Antibody Fv variants against a CENP-V/GFA domain-containing protein

The target is a CENP-V/GFA domain-containing protein from Pseudomonadota.

Target sequence: MLTGGCHCGAVRYSAASLPDRHSLCHCTDCRRSAGAPLVAWAIFPLGDVTVTRGTPKIRASSDHGRRHFCPDCGTGLFYTSDVVFPGLIDVQTATLDDPDLVIAPSAHIQVAERIGWMQDAHRFPEFERYPGGDG

Starting Fv, with heavy (H:) and light (L:) chains each numbered sequentially: VH: QVQLVQSGAEVKKPGASVKVSCKASGYISITTIIHWVRQAPGQGLEWMGYILLKSGGAKYNEKFKGKATMTSDTSASTAYMELSSLRSDDTAVYYCARTEGGELSMPYWGQGTTVTVSS VL: DIVMTQSPSTLSASVGDRVTITCKASQSVYGFLAWYQQKPGKAPKLLISDANKLQSGVPSRFSGSGSGTEFTLTISSLQPDDFATYFCQQAYNFPLTFGQGTKLEIK

The predicted pose of the binder on its target:
């Protein structure tokens, strides 16, 4: 059983199984919707994911795409499409309580729209905490 | 050198169970996966499922739900697969294979464990 | 489940020959396709990942190509060590599935 939710706690969900696929999406629509350089998506059978608290708001992002988010804090949670992903639901992996419980992403997708410097993100210096310590 | 060492061959009667082990060497991360793959005599390869070695989270091929149970012992770097209610058509070589991260092509394989079910 | 179909089932060839084995997927697996070699009594050995990425230690006479639903494994000049059974595997979606195998025999 996986669990997750939005930033403010108003919307919660559970997933009954481990995801069928896990990807990092770089498309412009995902980047703008989340305000992030990419979005991690874990794909489940639709029946495996249950909203356990609250009610997400749904925005039509295209003729077939539906983005589900918390109406109180704006956290993006799900993506559904009856055309592209019939019977499936995408969950933003970063909203899981324990995202390390799922298989690592198998691919970067939509890299044609990737922010250029994201190609080298793995080469940037790493700091365990904020650089400079207490600063 | 990454190695996977499996437990020895087993001969069982119909109705029994068997537990196969797969010990992994080297560093184990949160992304380390052990797959189980079977090969019946003279047949092809059939993916049975995987287990995340550190967390114990498992995903099964629906064909083997109820037949196979996968577990792990993180302190021993060992994955286990138990087959229950054995039948003669469970006779096969059972391989474990290791992947890291999201990679699902399998570069590291155990030597295989032959399970023979006969009366 | 994604069905992987290999052809031919058996291939007879001589040392020095160029051989090609094909693998068809029942739906697109994009570039998520692996090739394995298996000798009798041994575990499979990964030759190629991601349709065309040759694994370390695998001879350069092996190559892979294709995308979507159709893939090929080519051995440019057969050596005695290459007589074995070859399997493709889609690495795109669960359950992971293998082709039925191609046995490469000496003519």
């Amino acid at each position: 059983m996986l669990t997750g939710g939005c930033h403010c706690g108003a919307v919660r969900y559970s997933a009954a199984s481990l995801p069928d696929r896990h990807s990092l999406c770089h498309c412009t629509d995902c980047r703008r919707s989340a305000g992030a350089p990419l979005v991690a998506w874990a794909i489940f059978p639709l029946g495996d994911v249950t909203v356990t608290r609250g009610t997400p708001k749904i925005r039509a992002s295209s003729d077939h795409g539906r983005r589900h988010f918390c109406p109180d804090c704006g956290t993006g949670l799900f993506y559904t499409s009856d055309v592209v992903f019939p019977g499936l639901i995408d969950v933003q992996t970063a909203t899981l309580d324990d995202p390390d419980l799922v298989i690592a992403p198998s691919a970067h997708i939509q890299v044609a729209e990737r922010i250029g410097w994201m190609q080298d993100a793995h080469r940037f210096p790493e700091f365990e905490r904020y650089p400079g310590g207490d600063g | 050198q990454v190695q996977l060492v499996q437990s020895g061959a087993e001969v069982k009667k119909p109705g029994a169970s068997v537990k196969v082990s797969c010990k992994a060497s080297g560093y184990i991360s949160i992304t380390t996966i052990i797959h189980w793959v079977r090969q019946a005599p003279g047949q092809g390869l059939e993916w049975m499922g995987y287990i995340l070695l550190k967390s114990g989270g498992a995903k099964y091929n629906e064909k083997f739900k109820g037949k196979a149970t996968m577990t792990s012992d993180t302190s021993a770097s060992t994955a286990y697969m138990e087959l229950s209610s054995l039948r003669s058509d469970d006779t096969a070589v059972y391989y474990c294979a290791r992947t890291e991260g999201g990679e699902l092509s399998m570069p590291y394989w155990g030597q295989g464990t032959t399970v023979t079910v006969s009366s | 489940d994604i069905v992987m179909t290999q052809s031919p089932s058996t291939l007879s060839a001589s040392v020095g020959d160029r051989v090609t084995i094909t693998c068809k997927a029942s739906q697109s697996v994009y570039g998520f396709l692996a090739w394995y070699q298996q000798k009798p009594g041994k575990a499979p050995k990964l030759l190629i990942s991601d349709a065309n990425k040759l694994q370390s230690g695998v001879p350069s006479r092996f190559s892979g190509s294709g995308s979507g639903t159709e893939f090929t494994l080519t051995i440019s000049s057969l050596q005695p060590d290459d007589f074995a059974t070859y399997f493709c595997q889609q690495a795109y979606n669960f359950p992971l599935t293998f082709g039925q195998g191609t046995k490469l025999e000496i003519k």

All structures and outcomes here come from computational prediction, and none is an experimental measurement.

Step 1 makes H:Gly102Ile in CDR-H3, and it scores below the starting design. The prediction cannot place the Fv reliably on the target with either residue, so there are no contacts to explain the difference. The starting design remains the template, meaning the best design so far, on which the next edit is made.

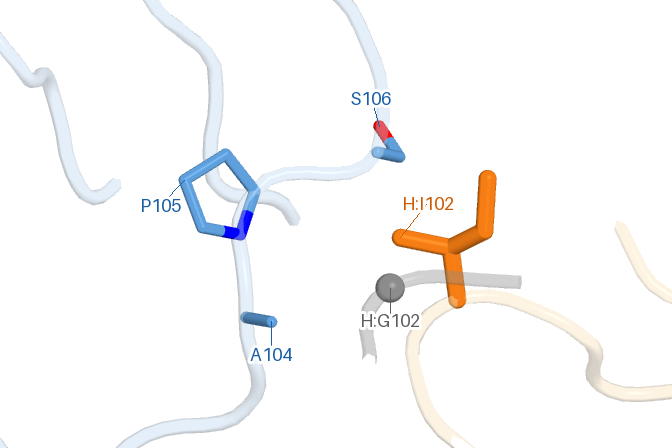
H:Gly102Ile near target Ala104, Pro105 and Ser106, with the old residue in gray, the new one in orange and the target's residues in blue. These views use one predicted model apiece and draw its polar contacts as dashes; the text goes by what most predictions agree on, which may be fewer bonds.

With H:Ser55Lys in CDR-H2, step 2, predicted affinity rises. Where the serine version has no dependable binding mode, the lysine forms a salt bridge with target Asp98 and rests against Asp100 and Leu101 in a target helix. Lysine plausibly suits this patch because its positive tip complements the acidic residues while its hydrocarbon stem can cover the leucine. The edit enters the template.

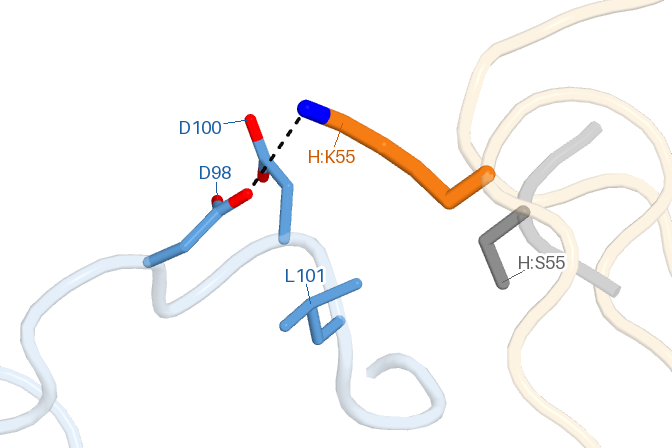
H:Ser55Lys with target Asp98, Asp100 and Leu101.

Step 3, H:Gly101Trp in CDR-H3, comes out far behind in the prediction. The glycine only grazes target Ile103 and Ala104, and with tryptophan the complex no longer has a well-defined arrangement. There may be no room for an indole ring, or the loop may need a backbone shape that glycine adopts easily. H:Gly101 stays.

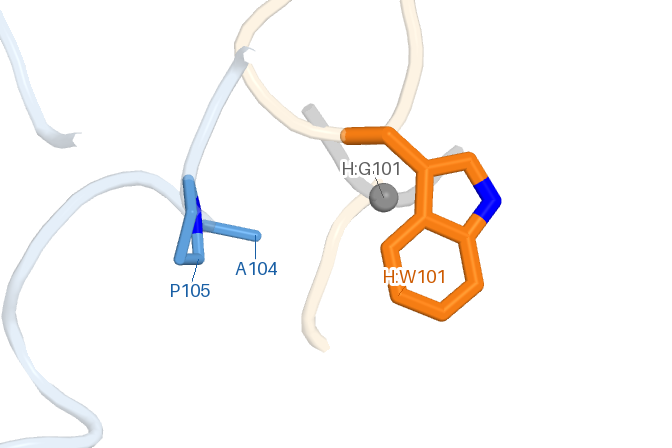
H:Gly101Trp beside target Ala104 and Pro105.

In step 4, L:Asn93Thr in CDR-L3 is predicted to be advantageous. Asparagine makes only faint contact with target Asp20 and Arg21, whereas threonine hydrogen-bonds to the Asp20 backbone and lies against Arg21. Next door, L:Phe94 gains a backbone-to-backbone hydrogen bond with target Asp20. L:Phe32 also meets target Ala107, although L:Tyr92 loses its hydrogen bond to target Arg21. The beta-branched threonine may hold CDR-L3 in a shape that pairs with this target loop. The edit is carried forward.

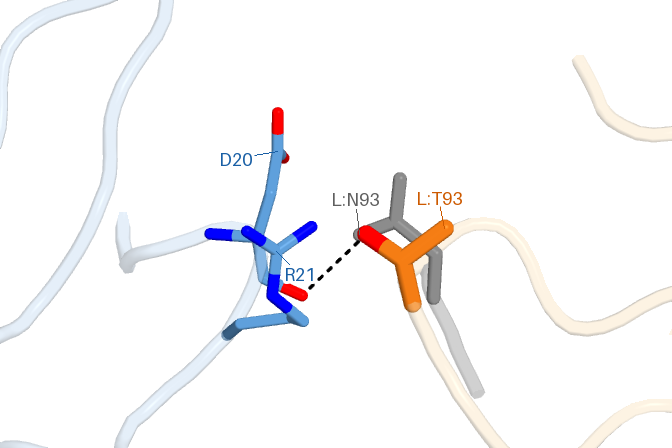
L:Asn93Thr with target Asp20 and Arg21.

Step 5 makes H:Gly57Ala in CDR-H2, which scores above the template. A glancing contact with target Leu18 becomes proper packing. The added methyl group probably fills a small hydrophobic gap, and alanine may also make the loop less flexible. The template now includes H:Ala57.

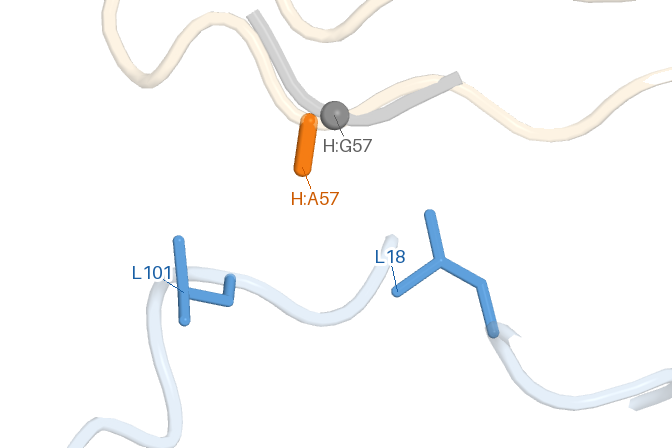
H:Gly57Ala near target Leu18 and Leu101.

Step 6 is L:Tyr92Gln in CDR-L3, and predicted affinity falls. The tyrosine lies against target Arg21, which glutamine hardly reaches. The loss spreads along the loop: L:Thr93 and L:Phe94 both give up their hydrogen bonds to the backbone of target Asp20, and L:Thr93 also comes away from target Arg21. This suggests that the aromatic ring, a good partner for arginine, helps position its neighbours. The tyrosine is kept.

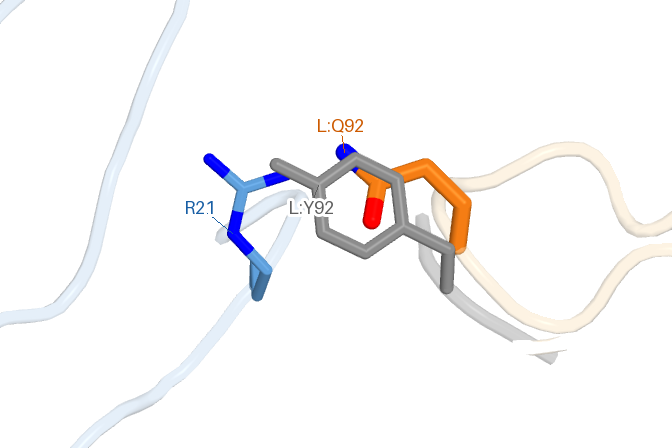
L:Tyr92Gln beside target Arg21.

H:Gly102Phe in CDR-H3, step 7, is predicted to be severely damaging. Like glycine, phenylalanine only skims target Ala104, Pro105 and Ser106, so the ring adds no real packing, while H:Thr31 loses its contact with target Ala104. Taken with the isoleucine in step 1, this suggests that a bulky residue here disturbs the shape or seating of the loop. The template is unchanged.

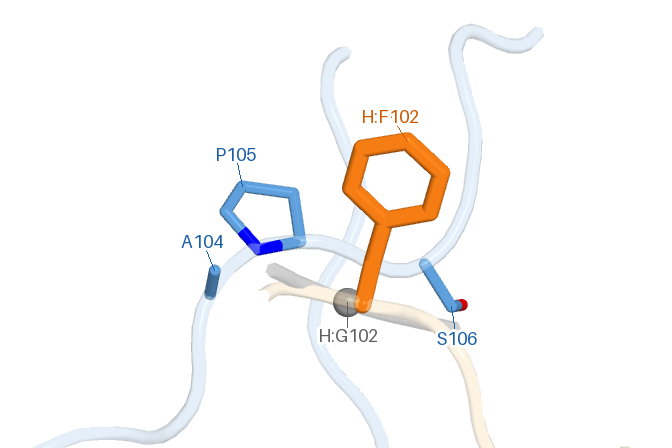
H:Gly102Phe with target Ala104, Pro105 and Ser106.

In step 8, H:Lys59Thr in CDR-H2 scores far below the template. The lysine hydrogen-bonds to the backbone of target Leu18, runs along Leu18 and Pro19, and forms a salt bridge with Asp20. Threonine retains only the packing against Leu18. A short, neutral side chain apparently cannot replace the reach and charge that engage this target loop, and the edit is dropped.

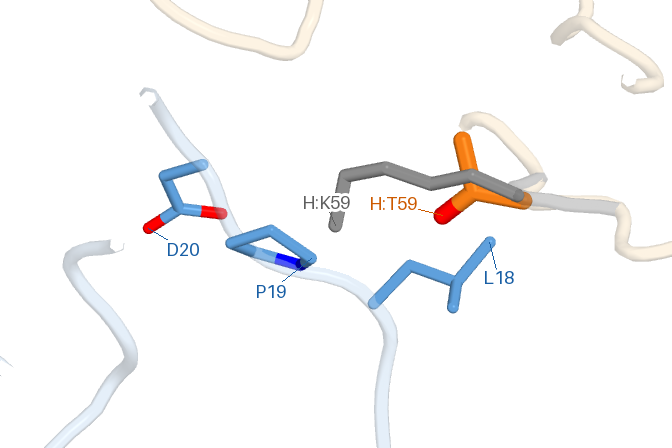
H:Lys59Thr with target Leu18, Pro19 and Asp20.

Step 9, H:Ala57Tyr in CDR-H2, comes out behind in the prediction. Tyrosine keeps alanine's contact with target Leu18 and adds Leu2 and Leu101, while H:Lys55 no longer rests on target Asp100. Touching more of the target is not enough here. The rigid ring may shift the loop unfavourably, though the contacts do not settle the cause. Alanine remains in the template.

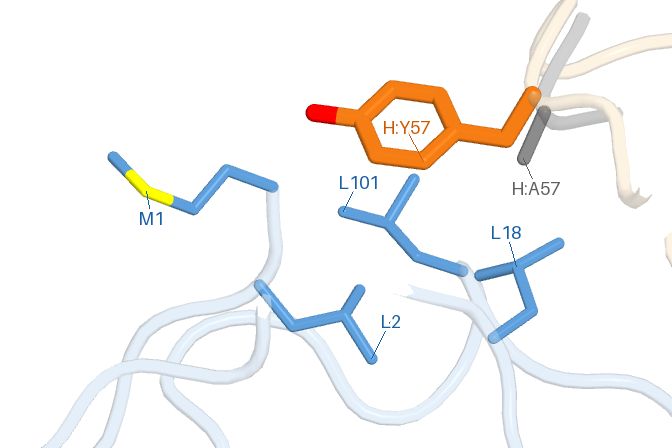
H:Ala57Tyr among target Met1, Leu2, Leu18 and Leu101.

With H:Thr31Tyr in CDR-H1, step 10, predicted affinity falls sharply. Threonine sits against target Ala104, but the tyrosine variant cannot be placed on the target with any confidence. A likely reading is that the two surfaces approach too closely here to admit a large ring. H:Thr31 is retained.

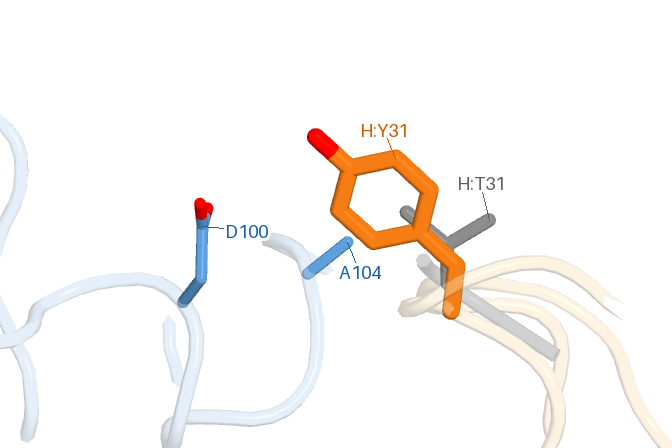
H:Thr31Tyr near target Asp100 and Ala104.

Step 11 makes L:Tyr92Phe in CDR-L3, which is predicted to be tolerated, with no clear gain or loss. Phenylalanine lies against target Arg21 as tyrosine does. Set beside the glutamine in step 6, this implies that the ring matters more than the hydroxyl. The template keeps tyrosine.

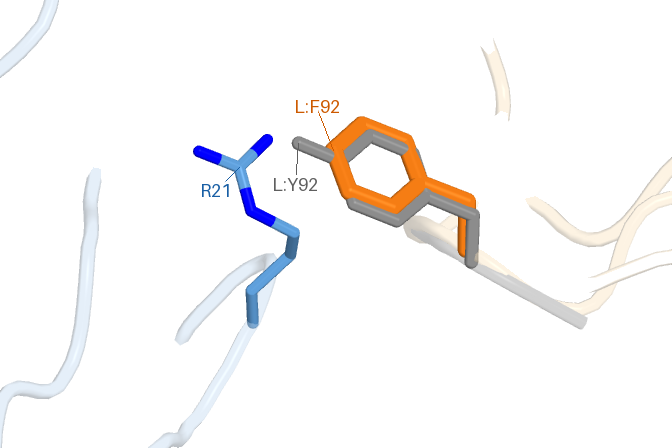
L:Tyr92Phe beside target Arg21.

In step 12, H:Ala57Met in CDR-H2 scores about level with the template. Methionine reaches target Leu101 as well as Leu18, while H:Lys55 loses its packing against target Asp100. The same loss occurs with tyrosine in step 9, so it cannot by itself explain that setback. A flexible chain may simply fit between the leucines more easily than a ring. The edit is not adopted.

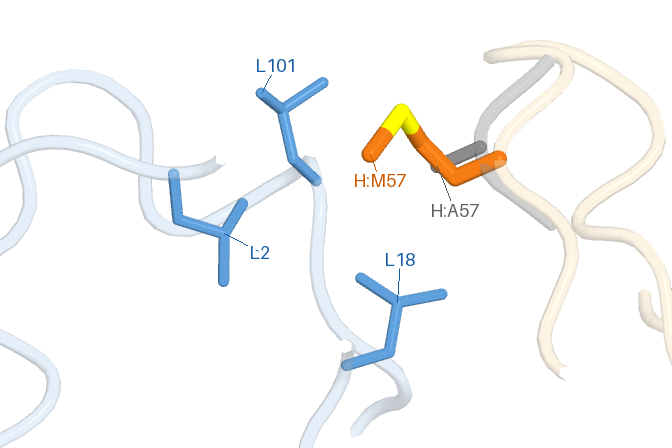
H:Ala57Met with target Leu2, Leu18 and Leu101.

Step 13, L:Val29Ile in CDR-L1, leaves predicted affinity essentially unchanged. Neither residue makes a consistent contact with the target, so little effect is expected from this conservative exchange. Valine stays.

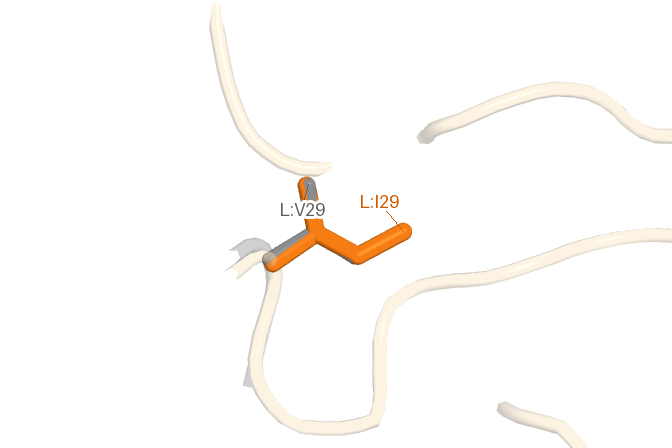
L:Val29Ile, with no target residue near enough to be drawn.

Step 14 combines H:Ile33Ala + L:Phe32Met, in CDR-H1 and CDR-L1, and the pair comes out ahead in the prediction. H:Ile33 presses against target Ile103, which the alanine only brushes. At L:32, phenylalanine's contact with target Ala107 gives way to a methionine contact with Ser106. Elsewhere, H:Leu52 now reaches target Ile103 and H:Leu104 reaches target Ser106. Less bulk may let the neighbouring loops settle closer, but neither edit is tested alone, so neither can take the credit. Both are kept.

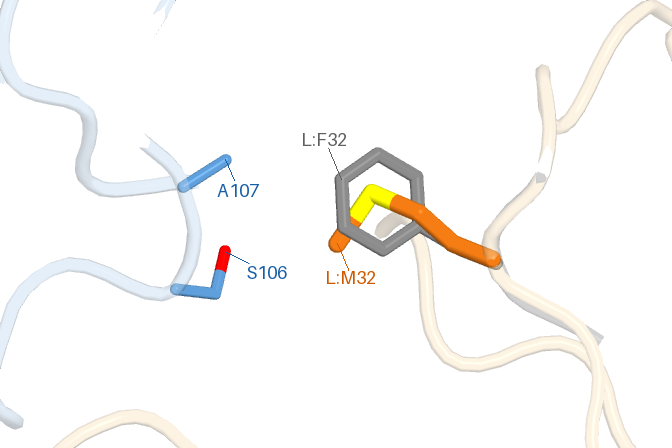
L:Phe32Met with target Ser106 and Ala107.

The best design overall carries H:Ile33Ala + H:Ser55Lys + H:Gly57Ala + L:Phe32Met + L:Asn93Thr. It scores far above the starting design, and its interface is predicted with confidence.

Final Fv: VH: QVQLVQSGAEVKKPGASVKVSCKASGYISITTAIHWVRQAPGQGLEWMGYILLKKGAAKYNEKFKGKATMTSDTSASTAYMELSSLRSDDTAVYYCARTEGGELSMPYWGQGTTVTVSS VL: DIVMTQSPSTLSASVGDRVTITCKASQSVYGMLAWYQQKPGKAPKLLISDANKLQSGVPSRFSGSGSGTEFTLTISSLQPDDFATYFCQQAYTFPLTFGQGTKLEIK

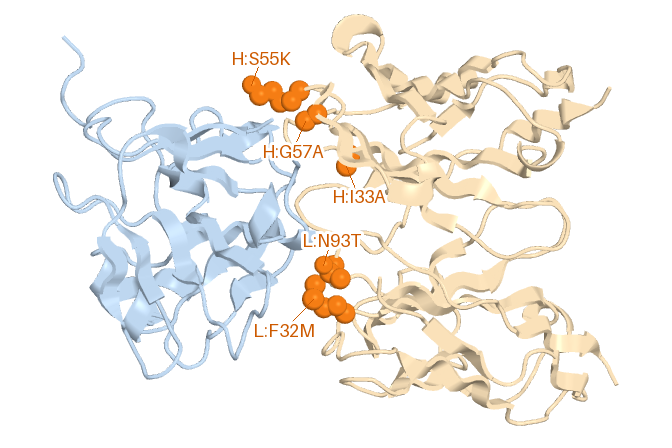
The whole final complex, with the target in pale blue, the binder in pale orange and the side chains that differ from the start as orange spheres.

The predictions favour a binder that engages two stretches of this target, Leu18 to Arg21 and Asp98 to Ala107. CDR-H2 spans them with long, positively charged side chains: H:Lys55 pairs with target Asp98, and H:Lys59 with target Asp20 and the Leu18 backbone. Between the lysines, H:57 faces target Leu18 and Leu101, resting on the latter in the final design. Alanine is sufficient there, and methionine does about as well. In CDR-L3, the preference is for an aromatic ring at L:92 against target Arg21 and for threonine at L:93, which joins L:Phe94 in hydrogen-bonding to the backbone of target Asp20.

Along target Ile103 to Ser106, the predictions favour compact residues at H:Thr31, H:Gly101 and H:Gly102, together with H:Ala33 and L:Met32 as a pair. H:Tyr50, H:Leu52 and L:Phe94 supply hydrophobic packing around target Ile103. The changes predicted to be damaging, and so best avoided, are bulky side chains at H:31, H:101 or H:102, glycine or tyrosine at H:57, a short neutral residue in place of either lysine, and loss of the ring at L:92.